Scientist: The target is a DUF1697 domain-containing protein from a Verrucomicrobiota bacterium: MSSVVFLRGVNVGGANRCQPAVIAKQLAKFGVINIGAVGTFVVREDVTESAVRNAFAKKLPFKCEIMIVPAPDVIRLASKDPFAQEPSGENITRFVNVLAKRVRTPPALPLSLPSDDDWLLKVIAIQDRFVLGLYRRQMKAISYLGKVEKLLGVPATNRNWNTIEKVVKILATNR

The starting nanobody, numbered straight along its chain, is: EVQLVESGGGLVQAGGSLRLSCVASGITISTNDLAWYRQPPGNERDWVATIRPSGIFYADSVKGRFTVSRDNAKNTLYLQMNSLEPEDTATYYCWDWDNQIWGQGTLVTVSS

Backbone model:
Amino acid sequence: MSSVVFLRGVNVGGANRCQPAVIAKQLAKFGVINIGAVGTFVVREDVTESAVRNAFAKKLPFKCEIMIVPAPDVIRLASKDPFAQEPSGENITRFVNVLAKRVRTPPALPLSLPSDDDWLLKVIAIQDRFVLGLYRRQMKAISYLGKVEKLLGVPATNRNWNTIEKVVKILATNR
Amino acid sequence: EVQLVESGGGLVQAGGSLRLSCVASGITISTNDLAWYRQPPGNERDWVATIRPSGIFYADSVKGRFTVSRDNAKNTLYLQMNSLEPEDTATYYCWDWDNQIWGQGTLVTVSS
């Protein structure tokens, strides 16, 4: 089955620099398609997670967490319309954190930071290895993403929900 | 190398205009959710404007004076700043919400 790869910490600040499009080309035998600049890939070929992980690790010029999820899991997550009951608008970013593994004891949700009355970042759901949330488009709000990772105790990598929509579109046309 | 590079900043008198550019390399930004932020001296970065497929949005403090646009052929985001005020003095950054990357910034100084 197809899979989706999310690399942690790629091209963030001055660290872990690479060209994801070049990596995708180098992995053409797996039918790899790069999305964006921070290490999101669709793997179209039916290959094992172990083979995918080894292939990416070999091509990367640094070590990083490699989150690999089955493509059907991403499609199912998006099909549930997980933000349907949430505020929308130009000042809100919908996000997903992809976890390295499931959280054993998830916290009570929703989780609002810094507080319920004055939230800048809100976690609304945790489904399998996906943390779903919203943050207000203020720089201070973005800093709370690290706090969420620390609270959950599992390595995570953040994506704008738009990236997930692009992934799903590619999977729908190339499956 | 993947990067966003701002240019077009400088010194301008109050009431003047500047056009900022943010050129992307190593990625295509044509359908991305992009924003301009600014950081006044000694302060945090503040949101200025957003362009996304669904529309264009502005902070109240710049509405009617600033215009965001995108040239997909040049892989470039623009900020046209008119009727500049001393309060607009800041380093201006472009930001890609899809990829969570910043540009390096371009300084705008508005003298009274």

Colleague: Every structure here, and every verdict on whether a change helps binding, is computed rather than measured.

Scientist: The binder's Phe57, in CDR2, has no contacts to go by, since the starting design cannot be placed reliably on the target. True or false: Phe57Glu weakens predicted binding.

Colleague: True, it is predicted to become weaker, so the starting design stays. The variant cannot be placed reliably either, which leaves the loss unexplained.

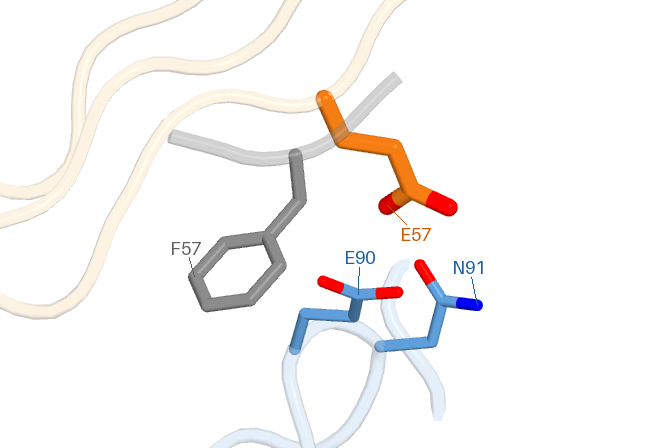
Phe57Glu is shown with target Glu90 and Asn91, with the old side chain gray, the new one orange and the target's residues blue. Throughout, dashed lines are the polar contacts of just the one model drawn; a bond that most other predictions lack is treated as absent in the text.

Scientist: In CDR3, binder Asn99 and Gln100 likewise have no dependable contacts. Is the Asn99Asp+Gln100Lys variant predicted to be a stronger binder?

Colleague: Yes, far stronger in the prediction, and it becomes the best design so far. The binder now has a defined position. Its Asp99 rests against target Gly36 and Ala37 and hydrogen-bonds to the Ala37 backbone. Its Lys100 lies against target Ile142 and hydrogen-bonds to target Asn158 and Asn160. A carboxylate is a good hydrogen-bond acceptor and lysine a long-reaching donor, so the pair may anchor CDR3, though neither change can be credited alone.

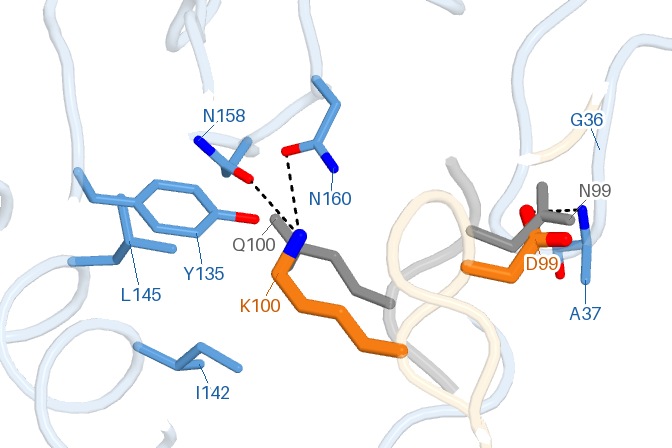
Asn99Asp+Gln100Lys is shown with target Gly36, Ala37, Ile142, Asn158 and Asn160.

Scientist: Binder Ile56 in CDR2 makes no lasting contact. Binder Trp97 in CDR3 lies against target Tyr135, Arg137, Met139 and Ile142, and its backbone hydrogen-bonds to target Asn160. Should Ile56Thr+Trp97Tyr be considered a predicted gain-of-binding variant?

Colleague: Yes, it gains modelled binding, and both changes are kept. Thr56 still has no regular partner. Tyr97 contacts target Tyr135, Arg137 and Asn160, and hydrogen-bonds to Arg137. Among other rearrangements, binder Asp33 gains a hydrogen bond to target Asn160, and binder Arg45 takes over from Trp95 against target Met139. The smaller, hydroxyl-bearing ring may suit this polar patch better, but its effect is not isolated.

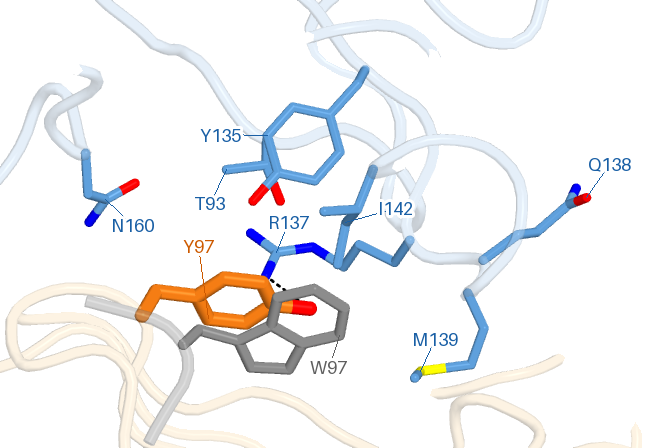
Trp97Tyr is shown with target Tyr135, Arg137, Met139, Ile142 and Asn160.

Scientist: Binder Asp99 still sits on target Gly36 and Ala37, while Lys100 now touches target Val38 and hydrogen-bonds to target Asn158. What is the expected binding outcome of restoring the original residues with Asp99Asn+Lys100Gln?

Colleague: Binding is expected to diminish, so Asp99 and Lys100 stay. Asn99 keeps the same contacts, including the backbone hydrogen bond. Gln100 bonds to both the side chain and backbone of target Asn158 but leaves Val38. Since hydrogen bonding survives, the charges or lysine's longer hydrocarbon stem may be what matters.

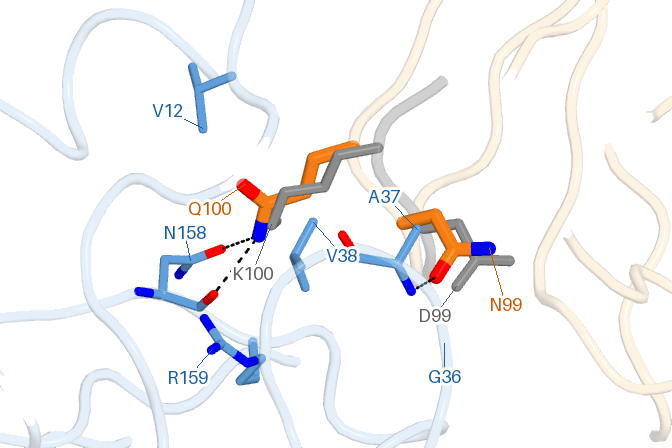
Asp99Asn+Lys100Gln is shown with target Gly36, Ala37, Val38 and Asn158.

Scientist: Asn32Tyr+Asp99Asn alters that same contact with target Gly36 and Ala37, along with a CDR1 residue that hydrogen-bonds to target Lys166. How should its binding compare with the best design so far?

Colleague: It is predicted to be severely impaired, and is set aside. The binder no longer has a trustworthy placement. Asn99 is compatible with a defined pose in the previous variant, which casts suspicion on the bulky tyrosine, although the combination could be responsible.

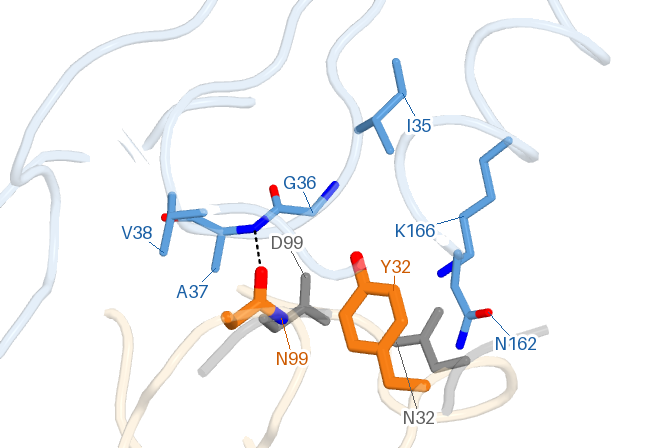
Asn32Tyr+Asp99Asn is shown with target Gly36, Ala37, Asn162 and Lys166.

Scientist: Binder Ile101 in CDR3 only grazes target Ala37. True or false: Ile101Pro makes a weaker binder in the prediction.

Colleague: True, predicted binding becomes much weaker, so Ile101 stays. Pro101 has no consistent contact. Binder Tyr97 loses its hydrogen bond to target Arg137, and binder Lys100 leaves target Val38, though it gains a bond to the target's Asn158 backbone. Proline restricts the backbone and lacks an amide hydrogen, so it probably distorts the loop that presents these neighbours.

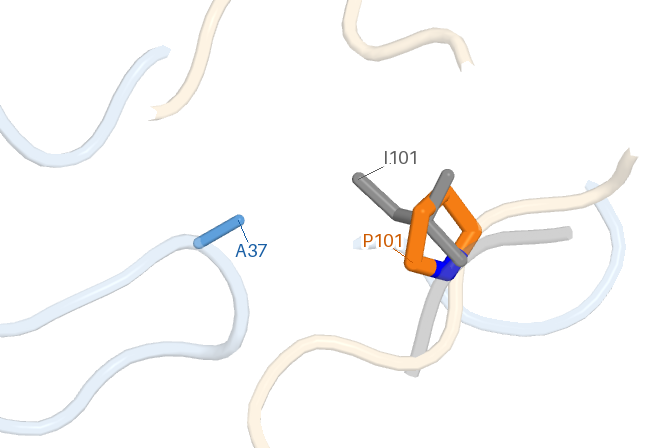
Ile101Pro is shown with target Ala37.

Scientist: Binder Asn32 bonds to target Lys166. Binder Asp98, in CDR3, sits against target Asn162 and hydrogen-bonds to it and to the side chain and backbone of target Thr163. Is Asn32Thr+Asp98Thr a stronger binder as modelled?

Colleague: No, it is modelled as far weaker, and neither change is kept. Its position on the target becomes uncertain. Threonine is neutral and branches close to the backbone, so it may fail to reproduce the bonds to this target helix at either position or both.

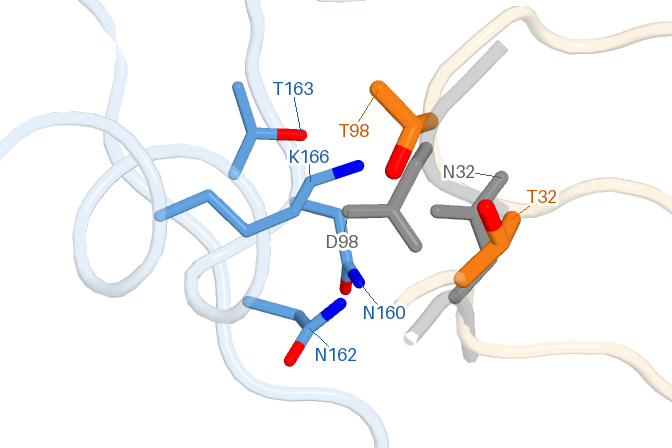
Asn32Thr+Asp98Thr is laid onto the earlier design's pose, with target Asn160, Asn162, Thr163 and Lys166.

Scientist: Binder Arg52 in CDR2 lies close to target Arg94 and Arg137. Do the predictions make Arg52Glu a gain-of-binding variant?

Colleague: Yes, it gains predicted binding and becomes the best design so far. Glu52 forms a salt bridge with target Arg137, so the likely reason is that attraction replaces repulsion between positive charges. That apparently outweighs some losses, including binder Asp33's salt bridge to the same arginine and binder Tyr97's contact with target Tyr135.

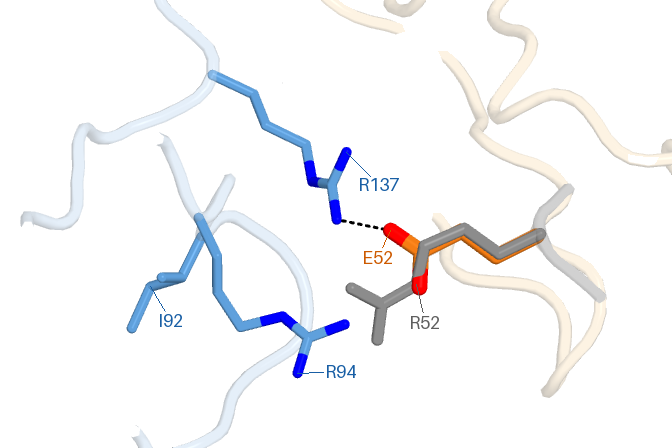
Arg52Glu is shown with target Ile92, Arg94 and Arg137.

Scientist: Binder Tyr97 now rests on target Thr93 and Asn160, while binder Asp98 hydrogen-bonds to target Asn160, Asn162 and Thr163. What is the expected outcome of Tyr97Ile+Asp98Gly?

Colleague: The prediction is diminished binding, so the variant is dropped. Ile97 retains only the contact with target Asn160, and Gly98 merely brushes target Val38, Asn160 and Thr163. Removing the aspartate's hydrogen-bond network is a plausible cause, and losing the ring may add to it.

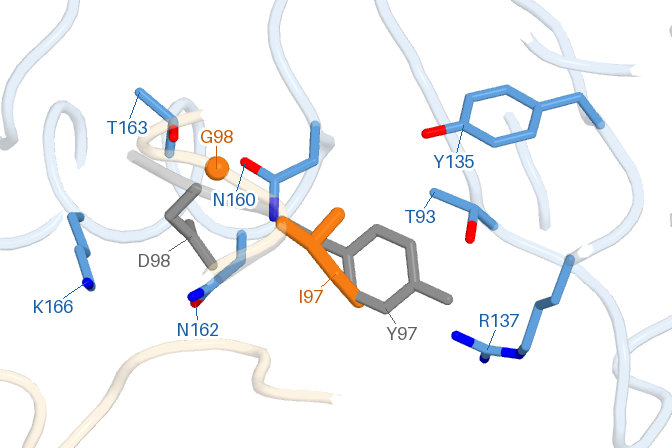
Tyr97Ile+Asp98Gly is shown with target Thr93, Asn160, Asn162 and Thr163.

Scientist: Tyr97Phe+Asp98Glu starts from those same contacts and keeps a ring and an acid. What is expected relative to the best design so far?

Colleague: Computed binding is greatly impaired, so Tyr97 and Asp98 remain. Phe97 lies against target Tyr135 and Arg137. Glu98 still touches target Asn160, bonds to Asn162 and gains a salt bridge with Lys166, but loses the hydrogen bonds to Asn160 and Thr163. In CDR1, binder Thr31 loses its backbone bond to target Asn162, and binder Asp33 switches partners. The longer acid, the missing hydroxyl or both may upset a closely fitted network, which new salt bridges do not seem to replace.

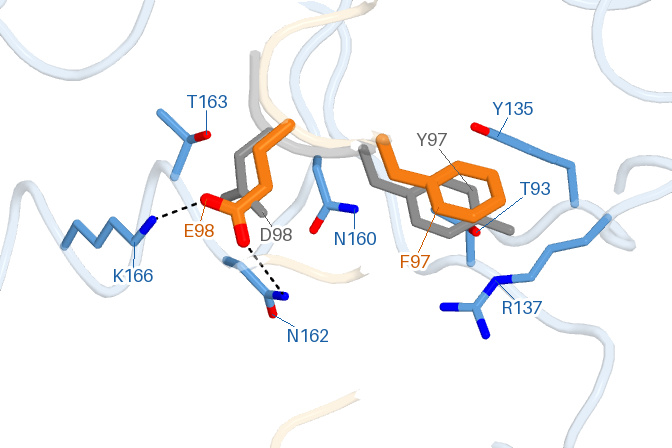
Tyr97Phe+Asp98Glu is shown with target Tyr135, Arg137, Asn160, Asn162, Thr163 and Lys166.

Scientist: Binder Tyr58 in CDR2 hydrogen-bonds through its backbone to target Glu90, and binder Asp99 bonds to the backbone of target Ala37. True or false: Tyr58Lys+Asp99Met weakens predicted binding.

Colleague: True, and the predicted loss is large, so neither is carried forward. No reliable pose emerges to explain it. Methionine cannot match aspartate as a hydrogen-bond acceptor, which may loosen CDR3, but the lysine could also contribute.

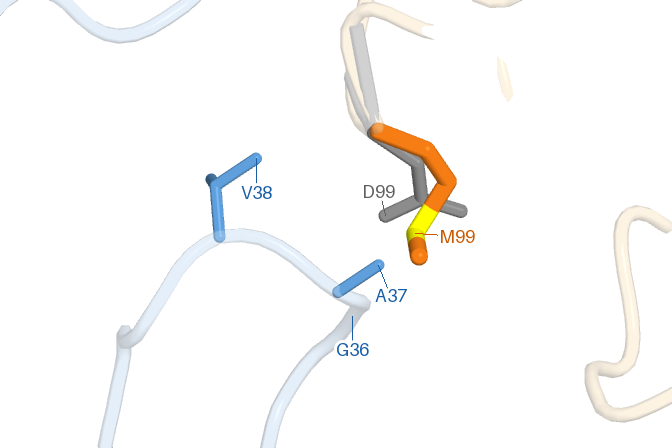
Asp99Met is shown with the variant laid onto the earlier design's pose, beside target Gly36, Ala37 and Val38.

Scientist: Binder Pro53 in CDR2 lightly touches target Asn162, and binder Asp99 has its usual place on target Gly36 and Ala37. Is Pro53His+Asp99Val expected to be a stronger binder?

Colleague: No, it is expected to be much weaker, and is discarded. The binder shifts on the target. His53 meets target Lys166, while Val99 moves to target Asn11 and makes a backbone-to-backbone hydrogen bond with target Gly13. Binder Thr31 and Asn32 lose their bonds to target Asn162 and Lys166. Valine may release the anchor at target Ala37, or histidine may push the binder aside.

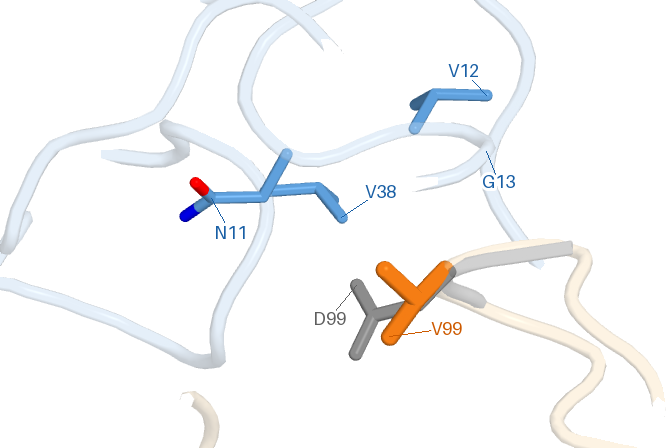
Asp99Val is shown with the old binder laid onto the new pose, beside target Asn11, Val12, Gly13 and Val38.

Scientist: Binder Tyr97 contacts target Thr93 and Asn160, and binder Lys100 touches target Val38 while bonding to Asn158. Should Tyr97Ser+Lys100Leu count as a predicted gain of binding?

Colleague: No, it loses modelled binding and is not kept. Ser97 hydrogen-bonds to target Asn160, but binder Asp98 loses its own bond to that residue. Leu100 only skims target Val12. Serine offers little surface and leucine's side chain cannot donate a hydrogen bond, so either could account for the loss.

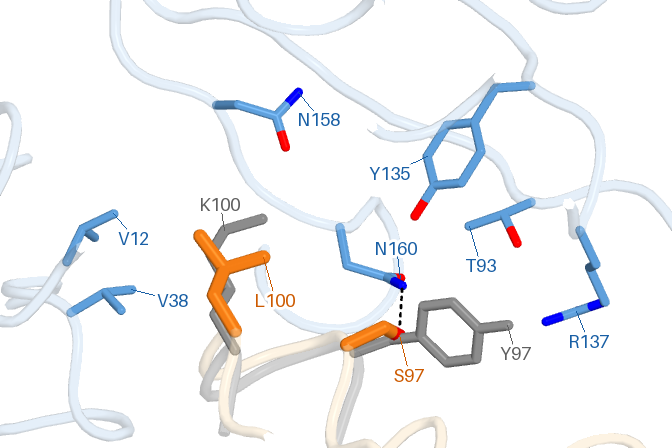
Tyr97Ser+Lys100Leu is shown with target Val12, Val38, Thr93, Asn158 and Asn160.

Scientist: Binder Glu52 has its salt bridge with target Arg137. What is the expected binding outcome of Glu52Tyr?

Colleague: Sharply diminished binding is predicted, so Glu52 stays. Tyr52 lies against target Arg137 and hydrogen-bonds to it, but the charge pairing is gone. Binder Tyr37 also leaves target Met139, and binder Asp98 loses its bond to the target's Thr163 backbone. With glutamate favored over both arginine and tyrosine, negative charge seems to be what this position needs.

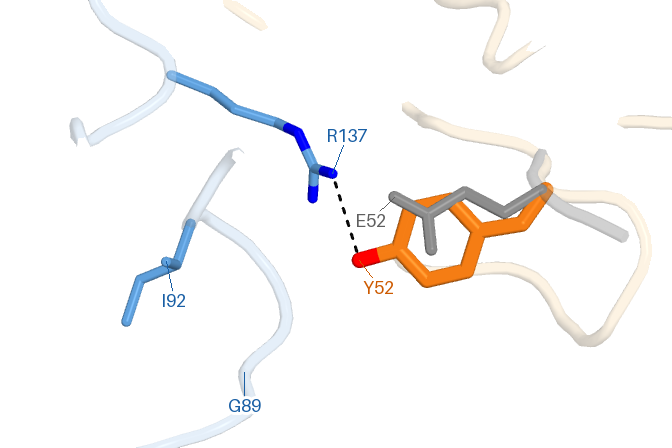
Glu52Tyr is shown with target Gly89, Ile92 and Arg137.

Scientist: In CDR1, binder Ile27 just reaches target Ala37, while binder Asp33 hydrogen-bonds to target Asn160 and rests against Asn162. How is Ile27Tyr+Asp33Asn expected to compare with the best design so far?

Colleague: Its predicted binding is impaired, so both changes are dropped. Tyr27 finds no stable partner. Asn33 stays against target Asn162 but loses the bond to Asn160. Farther away, binder Trp47 leaves target Asn91, and binder Thr50 loses its bond to target Arg137. The amide may be a poorer acceptor here than the acid, though the tyrosine's share is unknown.

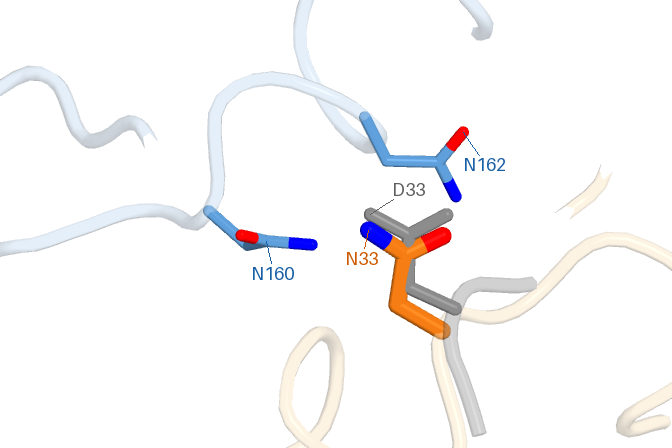
Asp33Asn is shown with target Asn160 and Asn162.

Scientist: Which design is best overall?

Colleague: The one carrying Arg52Glu+Ile56Thr+Trp97Tyr+Asn99Asp+Gln100Lys. It is predicted to bind far better than the start, with a confidently modelled interface. Its sequence is: EVQLVESGGGLVQAGGSLRLSCVASGITISTNDLAWYRQPPGNERDWVATIEPSGTFYADSVKGRFTVSRDNAKNTLYLQMNSLEPEDTATYYCWDYDDKIWGQGTLVTVSS

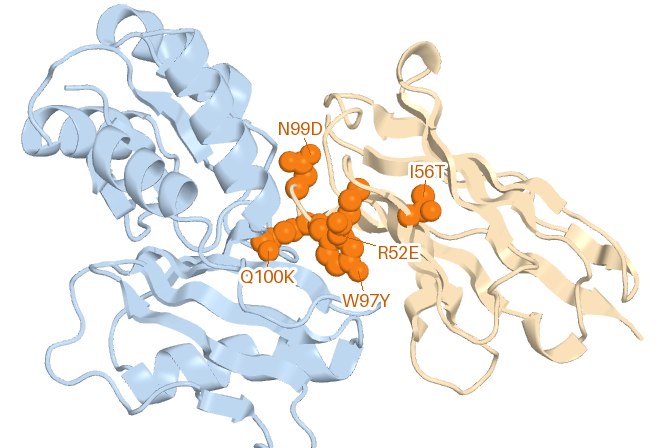
The whole final complex is shown with the target pale blue, the binder pale orange and the side chains that differ from the start as orange spheres.

Scientist: What does this target want from a binder?

Colleague: The predictions favor a closely fitted, polar CDR3. On the binder, that means tyrosine at 97 against target Thr93 and Asn160, and a short acid at 98 bonding to target Asn160, Asn162 and Thr163. It also means aspartate at 99 for the backbone of target Ala37, and lysine at 100 reaching target Val38 and Asn158. These preferences come from paired changes. The clearest evidence for an individual contact is for glutamate at binder position 52, opposite target Arg137.

Around that core, binder Thr31, Asn32 and Asp33 hydrogen-bond to target Asn162, Lys166 and Asn160, respectively. The framework takes part too, with binder Tyr37, Arg45 and Trp102 gathered around target Met139, while binder Trp47 and Lys63 join Phe57 and Tyr58 of CDR2 at target Glu90.

The predictions disfavor a positive charge or a neutral ring at binder position 52, and proline at 101. They also go against variants that replace Asn32, neutralize the charges at 33, 99 or 100, or alter the length or chemistry at 97 and 98. A new salt bridge or hydrogen bond seems to offer little if it disturbs the network around target Asn160, Asn162 and Thr163.